# Reading a nanobody interface on an archaeal NusA-like factor

Target, an archaeal NusA-like transcription termination signal-binding factor: MVRIKLDTDSLRFVGLFESVTGARVKDCIVGNNKIIFVVEEGQAGLAIGRRGSNIVALQNKLNKKVEVIEFSQDPVKFASNIFHPAKLGRSYVSTDSSGNSILHLSPESDKGLVKSKFKYATQLIKRYHNITIVRLT

Starting nanobody: QVQLVQSGGGLVQAGGSLRLSCAASVRNFKILLMGWYRQAPGKQRELVADILKNGIAYYADSGKGRFTISRDNAKNTVYLQMNRLKPEDTAVYYCHAFLKKDGPESAWGQGTQVTVSS

This is the structural model for those sequences.
């Protein structure tokens, strides 16, 4: 089980987010100008709210960009959620002869966006899935 | 159907202390969080501190270590204890409530002047 390391700021962000949205937070990543909330599977719509109203209100209150990523037990689906709105084509997990689990991603659109997110997407995928290597093809 | 009534404030010498109080009277709203903002002349309104219903507090850097926010859930009241006040703390202080009825909304108190003389 991976646990969030929560400082005072992260606890406040999660508490406010869950109170506003009703969605359950799995992870909270705080950047310079952005907060990323990873929400439990099935809860992205609840988190975003009608016409994005929850996100707009949270951004205004926190004076930061707010991004929502839906967790998935499927590492391919989780990657797709992270890279939204970019489309991933044929993506799959393989195992090499050394026992490494490799997630293969094949971007079909917005390749610049995919490249810009790749480092933090890899960190998120490895945190929640038994994936050793993430590859773009 | 939301009213935030502030009390406290005034003139104090540098190094002194003040306590601000804000009582919320709400009907048909759920209070998500309450706190304090301030606005100095010519500057934008900025967050000072806020506190969730469960007691988790946040402090902006400007008051960290000197200000303490607390709340009384039974009275829907929040307090800001401001110690070691500086002339830079001179501003109008506004109580803020972050509320939910259908979607999230803000409500504001009337403001109270805090003036810190050197």
């Amino acid at each position: 089980m991976v646990r969030i390391k929560l400082d005072t700021d992260s606890l406040r962000f999660v508490g406010l987010f869950e109170s506003v949205t009703g969605a359950r937070v799995k992870d909270c990543i705080v950047g310079n100008n952005k907060i990323i909330f990873v929400v439990e599977e099935g809860q992205a719509g609840l988190a975003i709210g009608r016409r994005g109203s929850n996100i707009v209100a949270l951004q205004n209150k926190l004076n930061k960009k707010v991004e929502v990523i839906e967790f998935s037990q499927d590492p391919v689906k989780f990657a797709s959620n992270i890279f939204h709105p970019a489309k991933l084509g044929r993506s799959y997990v393989s195992t090499d002869s050394s026992g490494n689990s490799i997630l293969h991603l094949s971007p079909e659109s917005d390749k610049g966006l995919v490249k810009s997110k790749f480092k933090y997407a890899t960190q998120l995928i490895k945190r929640y899935h038994n994936i050793t290597i993430v590859r773009l093809t | 159907q939301v009213q935030l009534v502030q009390s406290g404030g005034g003139l104090v010498q540098a190094g002194g202390s003040l306590r601000l109080s804000c009582a919320a009277s709400v009907r048909n709203f759920k209070i998500l969080l309450m706190g304090w903002y301030r606005q100095a002349p010519g500057k934008q309104r900025e967050l000072v501190a806020d506190i969730l219903k469960n007691g988790i507090a946040y402090y902006a850097d400007s008051g960290k270590g000197r200000f303490t926010i607390s709340r009384d859930n039974a009275k829907n009241t929040v307090y800001l204890q401001m110690n070691r006040l500086k002339p830079e703390d001179t501003a109008v202080y506004y109580c803020h409530a972050f509320l939910k009825k259908d979607g999230p909304e803000s409500a504001w108190g009337q403001g109270t002047q805090v003036t810190v003389s050197s």

The site is mostly helical. It offers hydrophobic target residues (L11, L16, V20, A57), small or polar ones (G15, S19, S53, N54) and positive ones (R12, K61), with R50 in a nearby loop. Numbering is sequential along each chain, not by an antibody scheme.

All structures and outcomes here are computed predictions, not measurements. Each variant is made from the baseline, the best design so far, and compared with it.

## The charged pair and the hydrophobic patch

Claim: the L33W, D50Y, K100W variant and the baseline are predicted to bind about equally. True or false?

Result: False; predicted binding is far worse, with no reliable pose. In the baseline, binder L33 packs against target L16 and K61, D50 forms salt bridges with target R12 and K61, and K100 hydrogen-bonds to the backbone of target V20. The aromatics remove the acid and add bulk, and either could hurt.

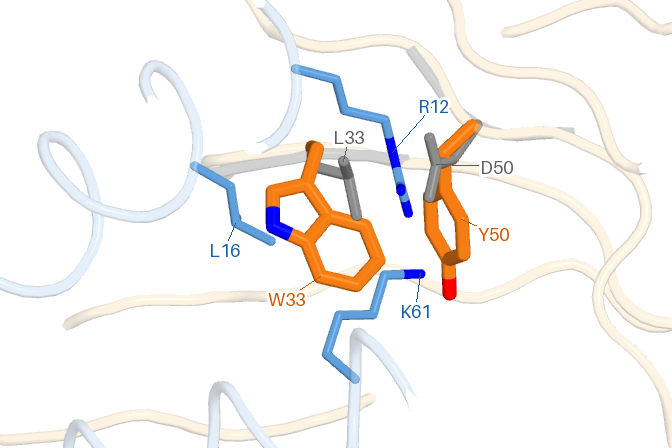
L33W and D50Y, overlaid on the baseline pose near target R12, L16 and K61, with old side chains gray, new ones orange and target residues blue. Each close-up shows one of several predicted models, with close polar atoms joined by dashes; the text goes by what most predictions agree on, which may be fewer bonds.

Would the L32V, F98L variant be preferred over the baseline?

Result: Yes, it is predicted to bind better and becomes the baseline. In CDR1, V32 keeps target S19 but loses V20. In CDR3, F98 lay against target L16, V20, A57 and K61, whereas L98 only grazes the first two. Binder K100 gains packing on V20, and P104 on S53. Smaller side chains may let CDR3 settle, though neither substitution can be credited alone.

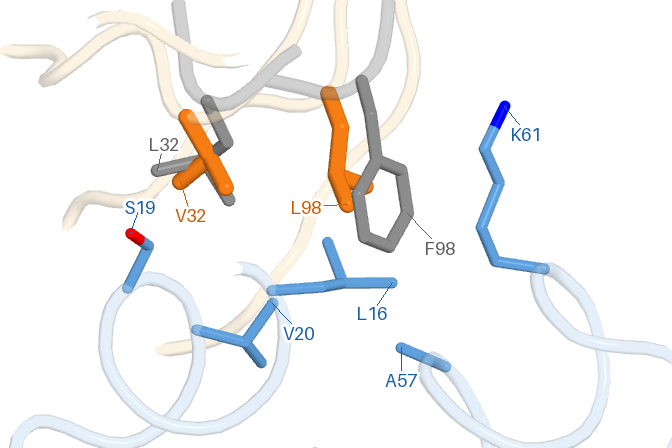
L32V and F98L beside target L16, S19, V20, A57 and K61.

Characterise the predicted binding outcome of L33D with D50E.

Result: Greatly impaired, with no dependable pose. Acids might seem suited to target R12 and K61. However, D33 replaces a leucine that packs against K61, and the longer E50 may misplace the charge that bridged both residues.

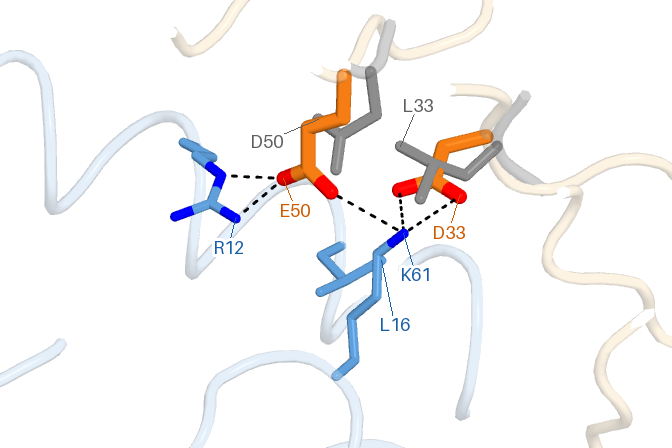
L33D and D50E near target R12, L16 and K61.

## The CDR loops along the helices

Claim: the P104L variant and the baseline are expected to bind about equally. True or false?

Result: False; the variant is expected to bind worse. CDR3's P104 touches target V20, S53, N54 and A57, while leucine keeps only A57. The pose shifts: binder K30 reaches S19 and L98 reaches K61, but V32 leaves S19, and both Y37 and D50 lose their bonds to K61. Proline's rigid ring probably helps position the loop.

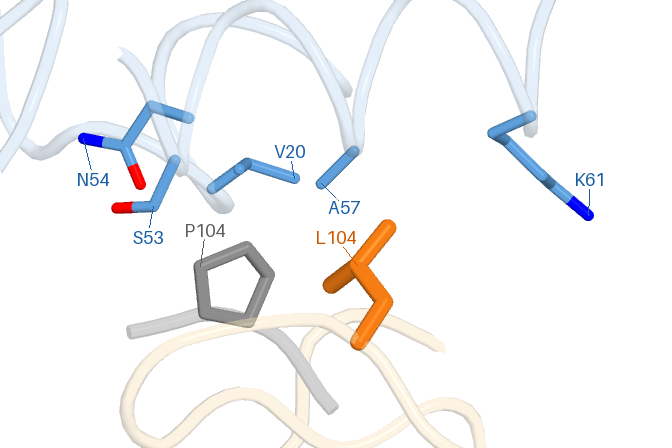
P104L among target V20, S53, N54, A57 and K61.

Would L52Y with P104S be favored over the baseline?

Result: No, the baseline is predicted to bind far better, and the variant cannot be placed confidently. CDR2's L52 rests on target G15 and L16, close to the helix backbone, where tyrosine may not fit. Serine also gives up the proline's rigidity.

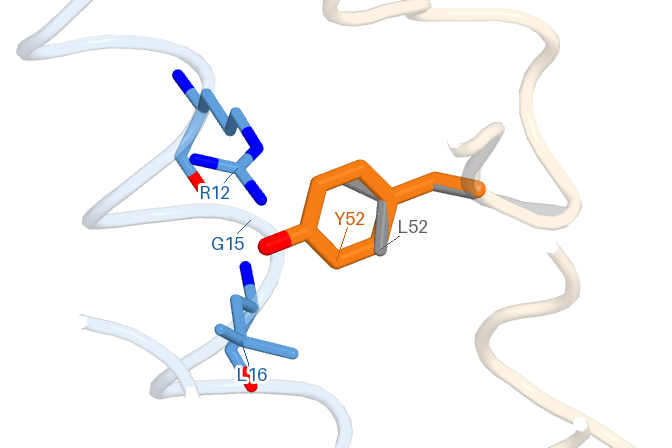
L52Y overlaid on the baseline pose near target R12, G15 and L16.

How does predicted binding respond to L52Y, L98V and K100R?

Result: It falls sharply, and no clear pose emerges. Tyrosine may again crowd target G15. Valine shortens a side chain that hardly reached target L16 and V20, and arginine changes the group bonding to V20's backbone, so the cause is unresolved.

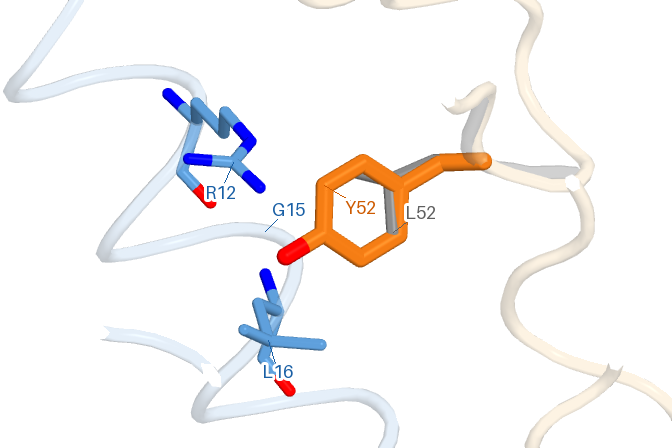
L52Y superposed on the baseline pose beside target R12, G15 and L16.

Claim: V32Y leaves predicted binding about the same. True or false?

Result: False; predicted binding is far worse, with no trustworthy pose. Binder V32 sits against target S19, and this single substitution suggests there is little room for a large ring.

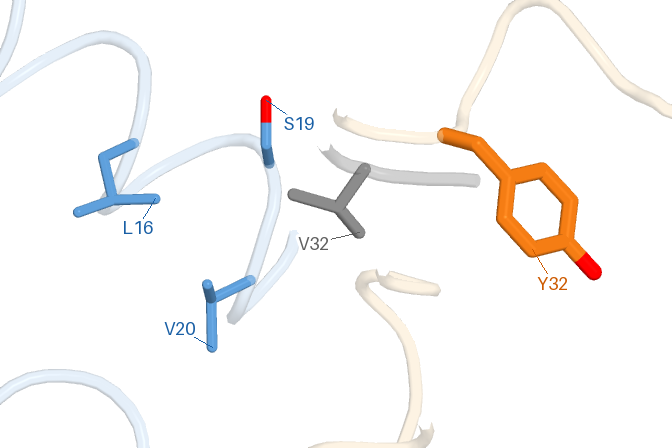
V32Y near target L16, S19 and V20.

Would the L33V, D50S, I56F variant be preferred for engaging the target?

Result: No, it is predicted to bind far worse and has no settled pose. Serine cannot form D50's salt bridges, a plausible cause. The shorter valine at target K61 and the larger phenylalanine at target R12 cannot be judged separately.

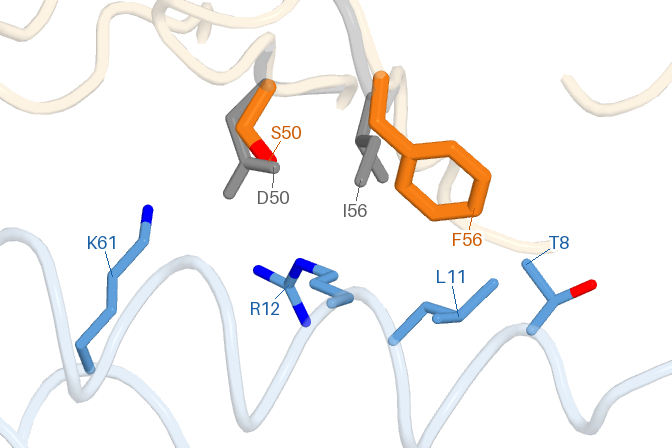
D50S and I56F overlaid on the baseline pose near target T8, L11, R12 and K61.

Characterise the expected binding outcome of V32I with P104Q.

Result: Severely impaired, without a reliable pose. Isoleucine adds only one carbon beside target S19, while flexible, polar glutamine replaces the proline lying against target V20, S53, N54 and A57. Either could disturb the fit.

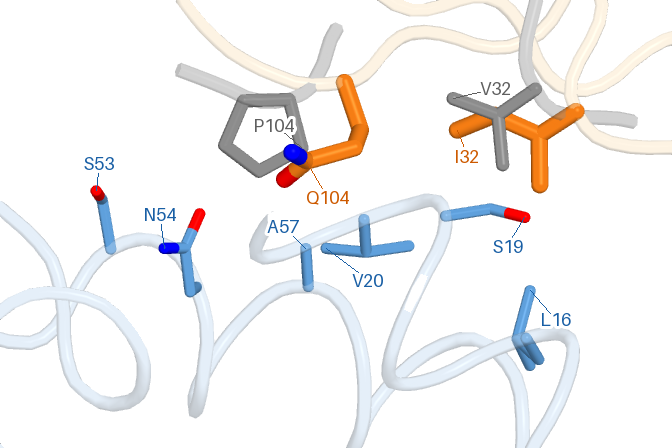
V32I and P104Q near target L16, S19, V20, S53, N54 and A57.

## Around target K61 and R12

Claim: the L33F variant and the baseline bind about equally in the prediction. True or false?

Result: False; the variant is predicted to bind worse. F33 keeps target K61 and adds L16, but binder I56 loses its packing on R12, and K100 and P104 lose theirs on V20. The ring may gain its contact by nudging the rest of the binder away.

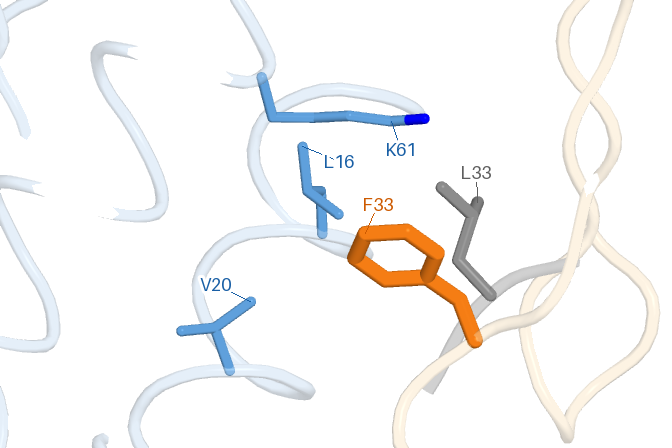
L33F beside target L16, V20 and K61.

Would L33I, Y58N and P104G together be preferred over the baseline?

Result: No, predicted binding is much weaker and the pose is uncertain. Isoleucine changes the shape facing target K61, asparagine removes the CDR2 ring lying against target R12, and glycine probably loosens CDR3. Their effects cannot be separated.

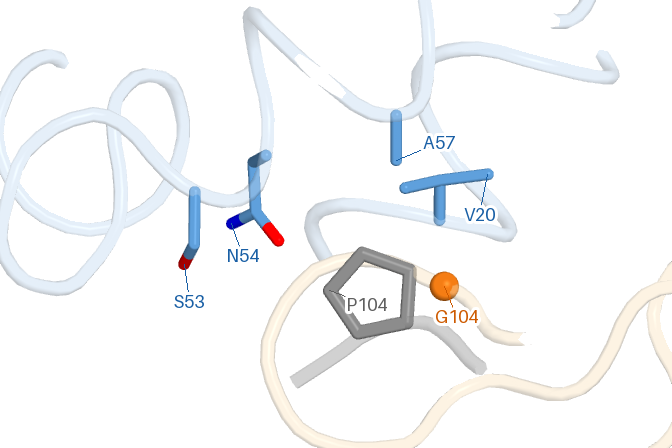
P104G near target V20, S53, N54 and A57.

Describe the predicted effect of L52Y with Y58N on binding.

Result: Greatly impaired, with no convincing pose. The pair adds bulk over target G15 and L16 while removing an aromatic face, a good partner for arginine, from target R12. Both are plausible costs.

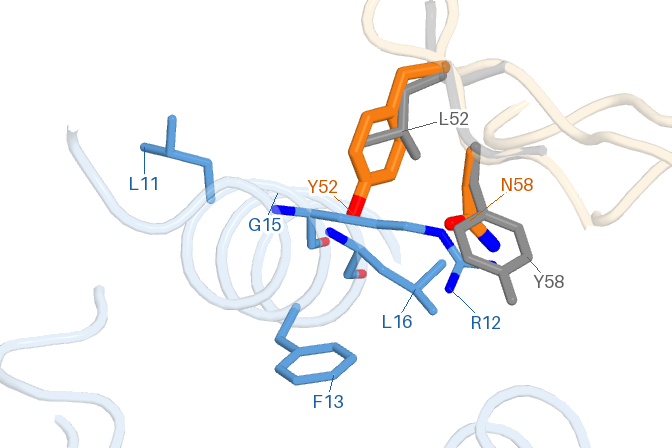
L52Y and Y58N overlaid on the baseline pose near target L11, R12, F13, G15 and L16.

## The rim and its neighbors

Claim: the K30R variant and the baseline are predicted to bind about equally. True or false?

Result: False; the variant is predicted to bind better and becomes the baseline. CDR1's K30 has no steady target contact, whereas R30 hydrogen-bonds to the backbone of target S19. Arginine's reach and multiple donors probably explain the gain, which comes despite binder K100 losing its packing on V20.

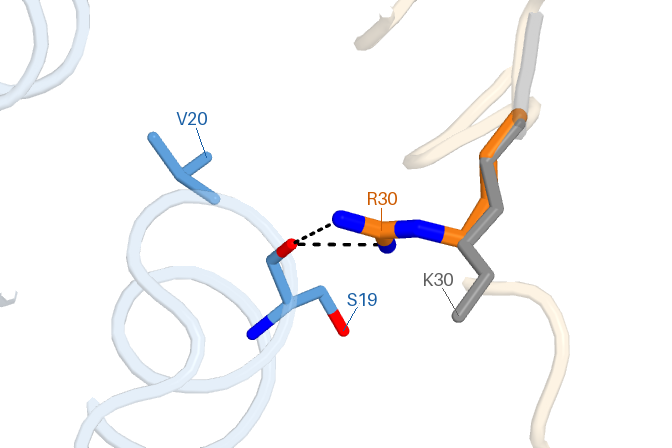
K30R beside target S19 and V20.

Would the N28T, L98F, D102G variant be favored over the baseline?

Result: No, it is predicted to bind far worse. The restored F98 packs against target L16, V20 and A57, while binder H96 gains K61 and K100 regains V20. Binder position 28 has no steady contact either way, and G102 loses only a faint touch on target R50. These contacts do not explain the drop.

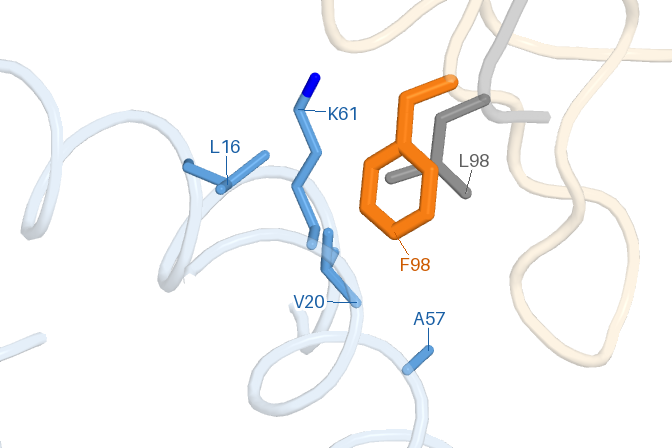
L98F near target L16, V20, A57 and K61.

Characterise the predicted binding outcome of L33Y, D50E and Y58H.

Result: Strongly impaired, with no dependable pose. Tyrosine adds bulk at target K61, glutamate lengthens the acid between K61 and R12, and histidine shrinks the ring on R12. Keeping the negative charge is not enough in this combination.

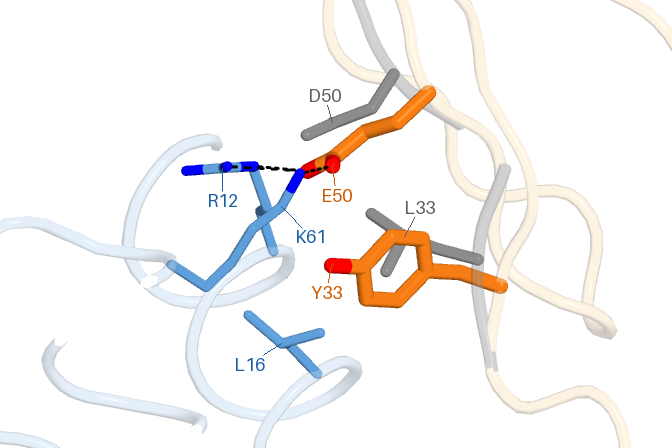
L33Y and D50E near target R12, L16 and K61.

Claim: I56F, A57P and K100Y together leave expected binding unchanged. True or false?

Result: False; expected binding improves, and this variant becomes the baseline. F56 keeps target R12 and adds L11, while binder P57, like the alanine before it, makes no steady contact. Y100 trades lysine's bond to the V20 backbone for packing on target V20 and N54 and a hydrogen bond to N54. Binder R30 now also bonds to V20's backbone, and V32 packs against V20 as P104 leaves it. Both rings plausibly help, but neither is tested alone.

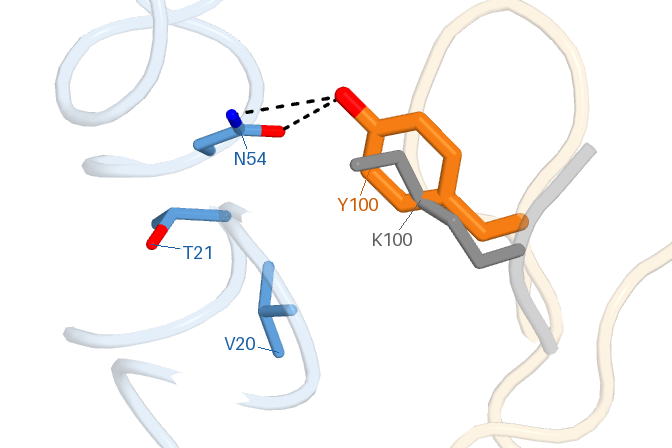
K100Y beside target V20, T21 and N54.

Would the V32L, Y100K, D102R variant be preferred over the baseline?

Result: No, the baseline is predicted to bind better. L32 keeps target V20 but loses S19, and K100 recovers the V20 backbone bond but gives up N54. Where D102 only brushed target R50, R102 packs against it, bringing like charges together. Binder R30 also loses both backbone bonds. Any of these changes could contribute.

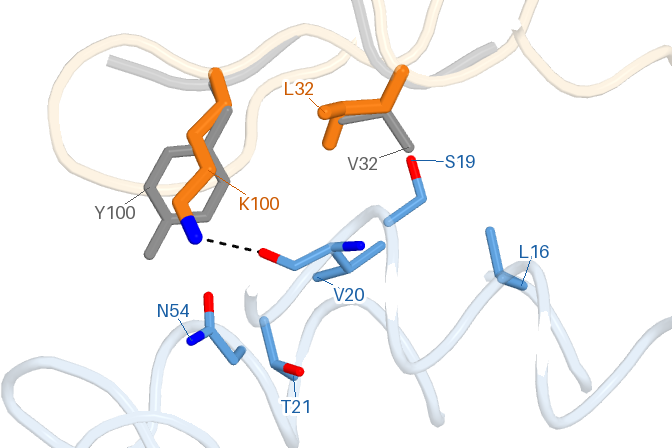
V32L and Y100K near target L16, S19, V20, T21 and N54.

## What this target wants

The best design carries K30R, L32V, I56F, A57P, F98L and K100Y. It is predicted to bind far better than the starting nanobody, with moderate confidence in the modelled interface.

Final sequence: QVQLVQSGGGLVQAGGSLRLSCAASVRNFRIVLMGWYRQAPGKQRELVADILKNGFPYYADSGKGRFTISRDNAKNTVYLQMNRLKPEDTAVYYCHALLYKDGPESAWGQGTQVTVSS

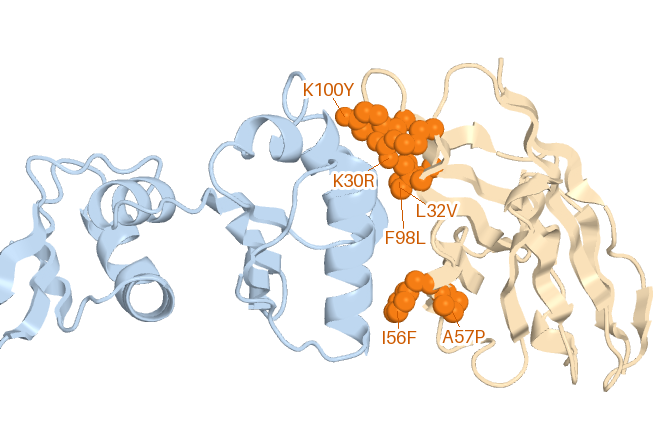
The final complex, with the target pale blue, the binder pale orange and side chains that differ from the start as orange spheres.

At target R12 and K61, the predictions favor a short acid, binder D50, bridging both. Aromatic F56 and Y58 lie against R12, while L33 packs on K61 and framework Y37 hydrogen-bonds to it. Binder L52 covers target G15 and L16. Substitutions at 50, 52 and 58 appear only in combinations, so their individual importance is inferred.

Around target S19 and V20, the predictions favor arginine at binder position 30 for backbone hydrogen bonds and a compact valine at 32. In CDR3, they favor leucine at 98, a tyrosine at 100 that both packs and bonds to target N54, and a rigid proline at 104 against target S53 and A57.

They disfavor aromatic bulk at 32 and 33 and replacing P104. Less certainly, they disfavor a ring at 52, altering D50, and a positive charge facing target R50. An added contact is no gain in itself if the rest of the interface loosens to make room.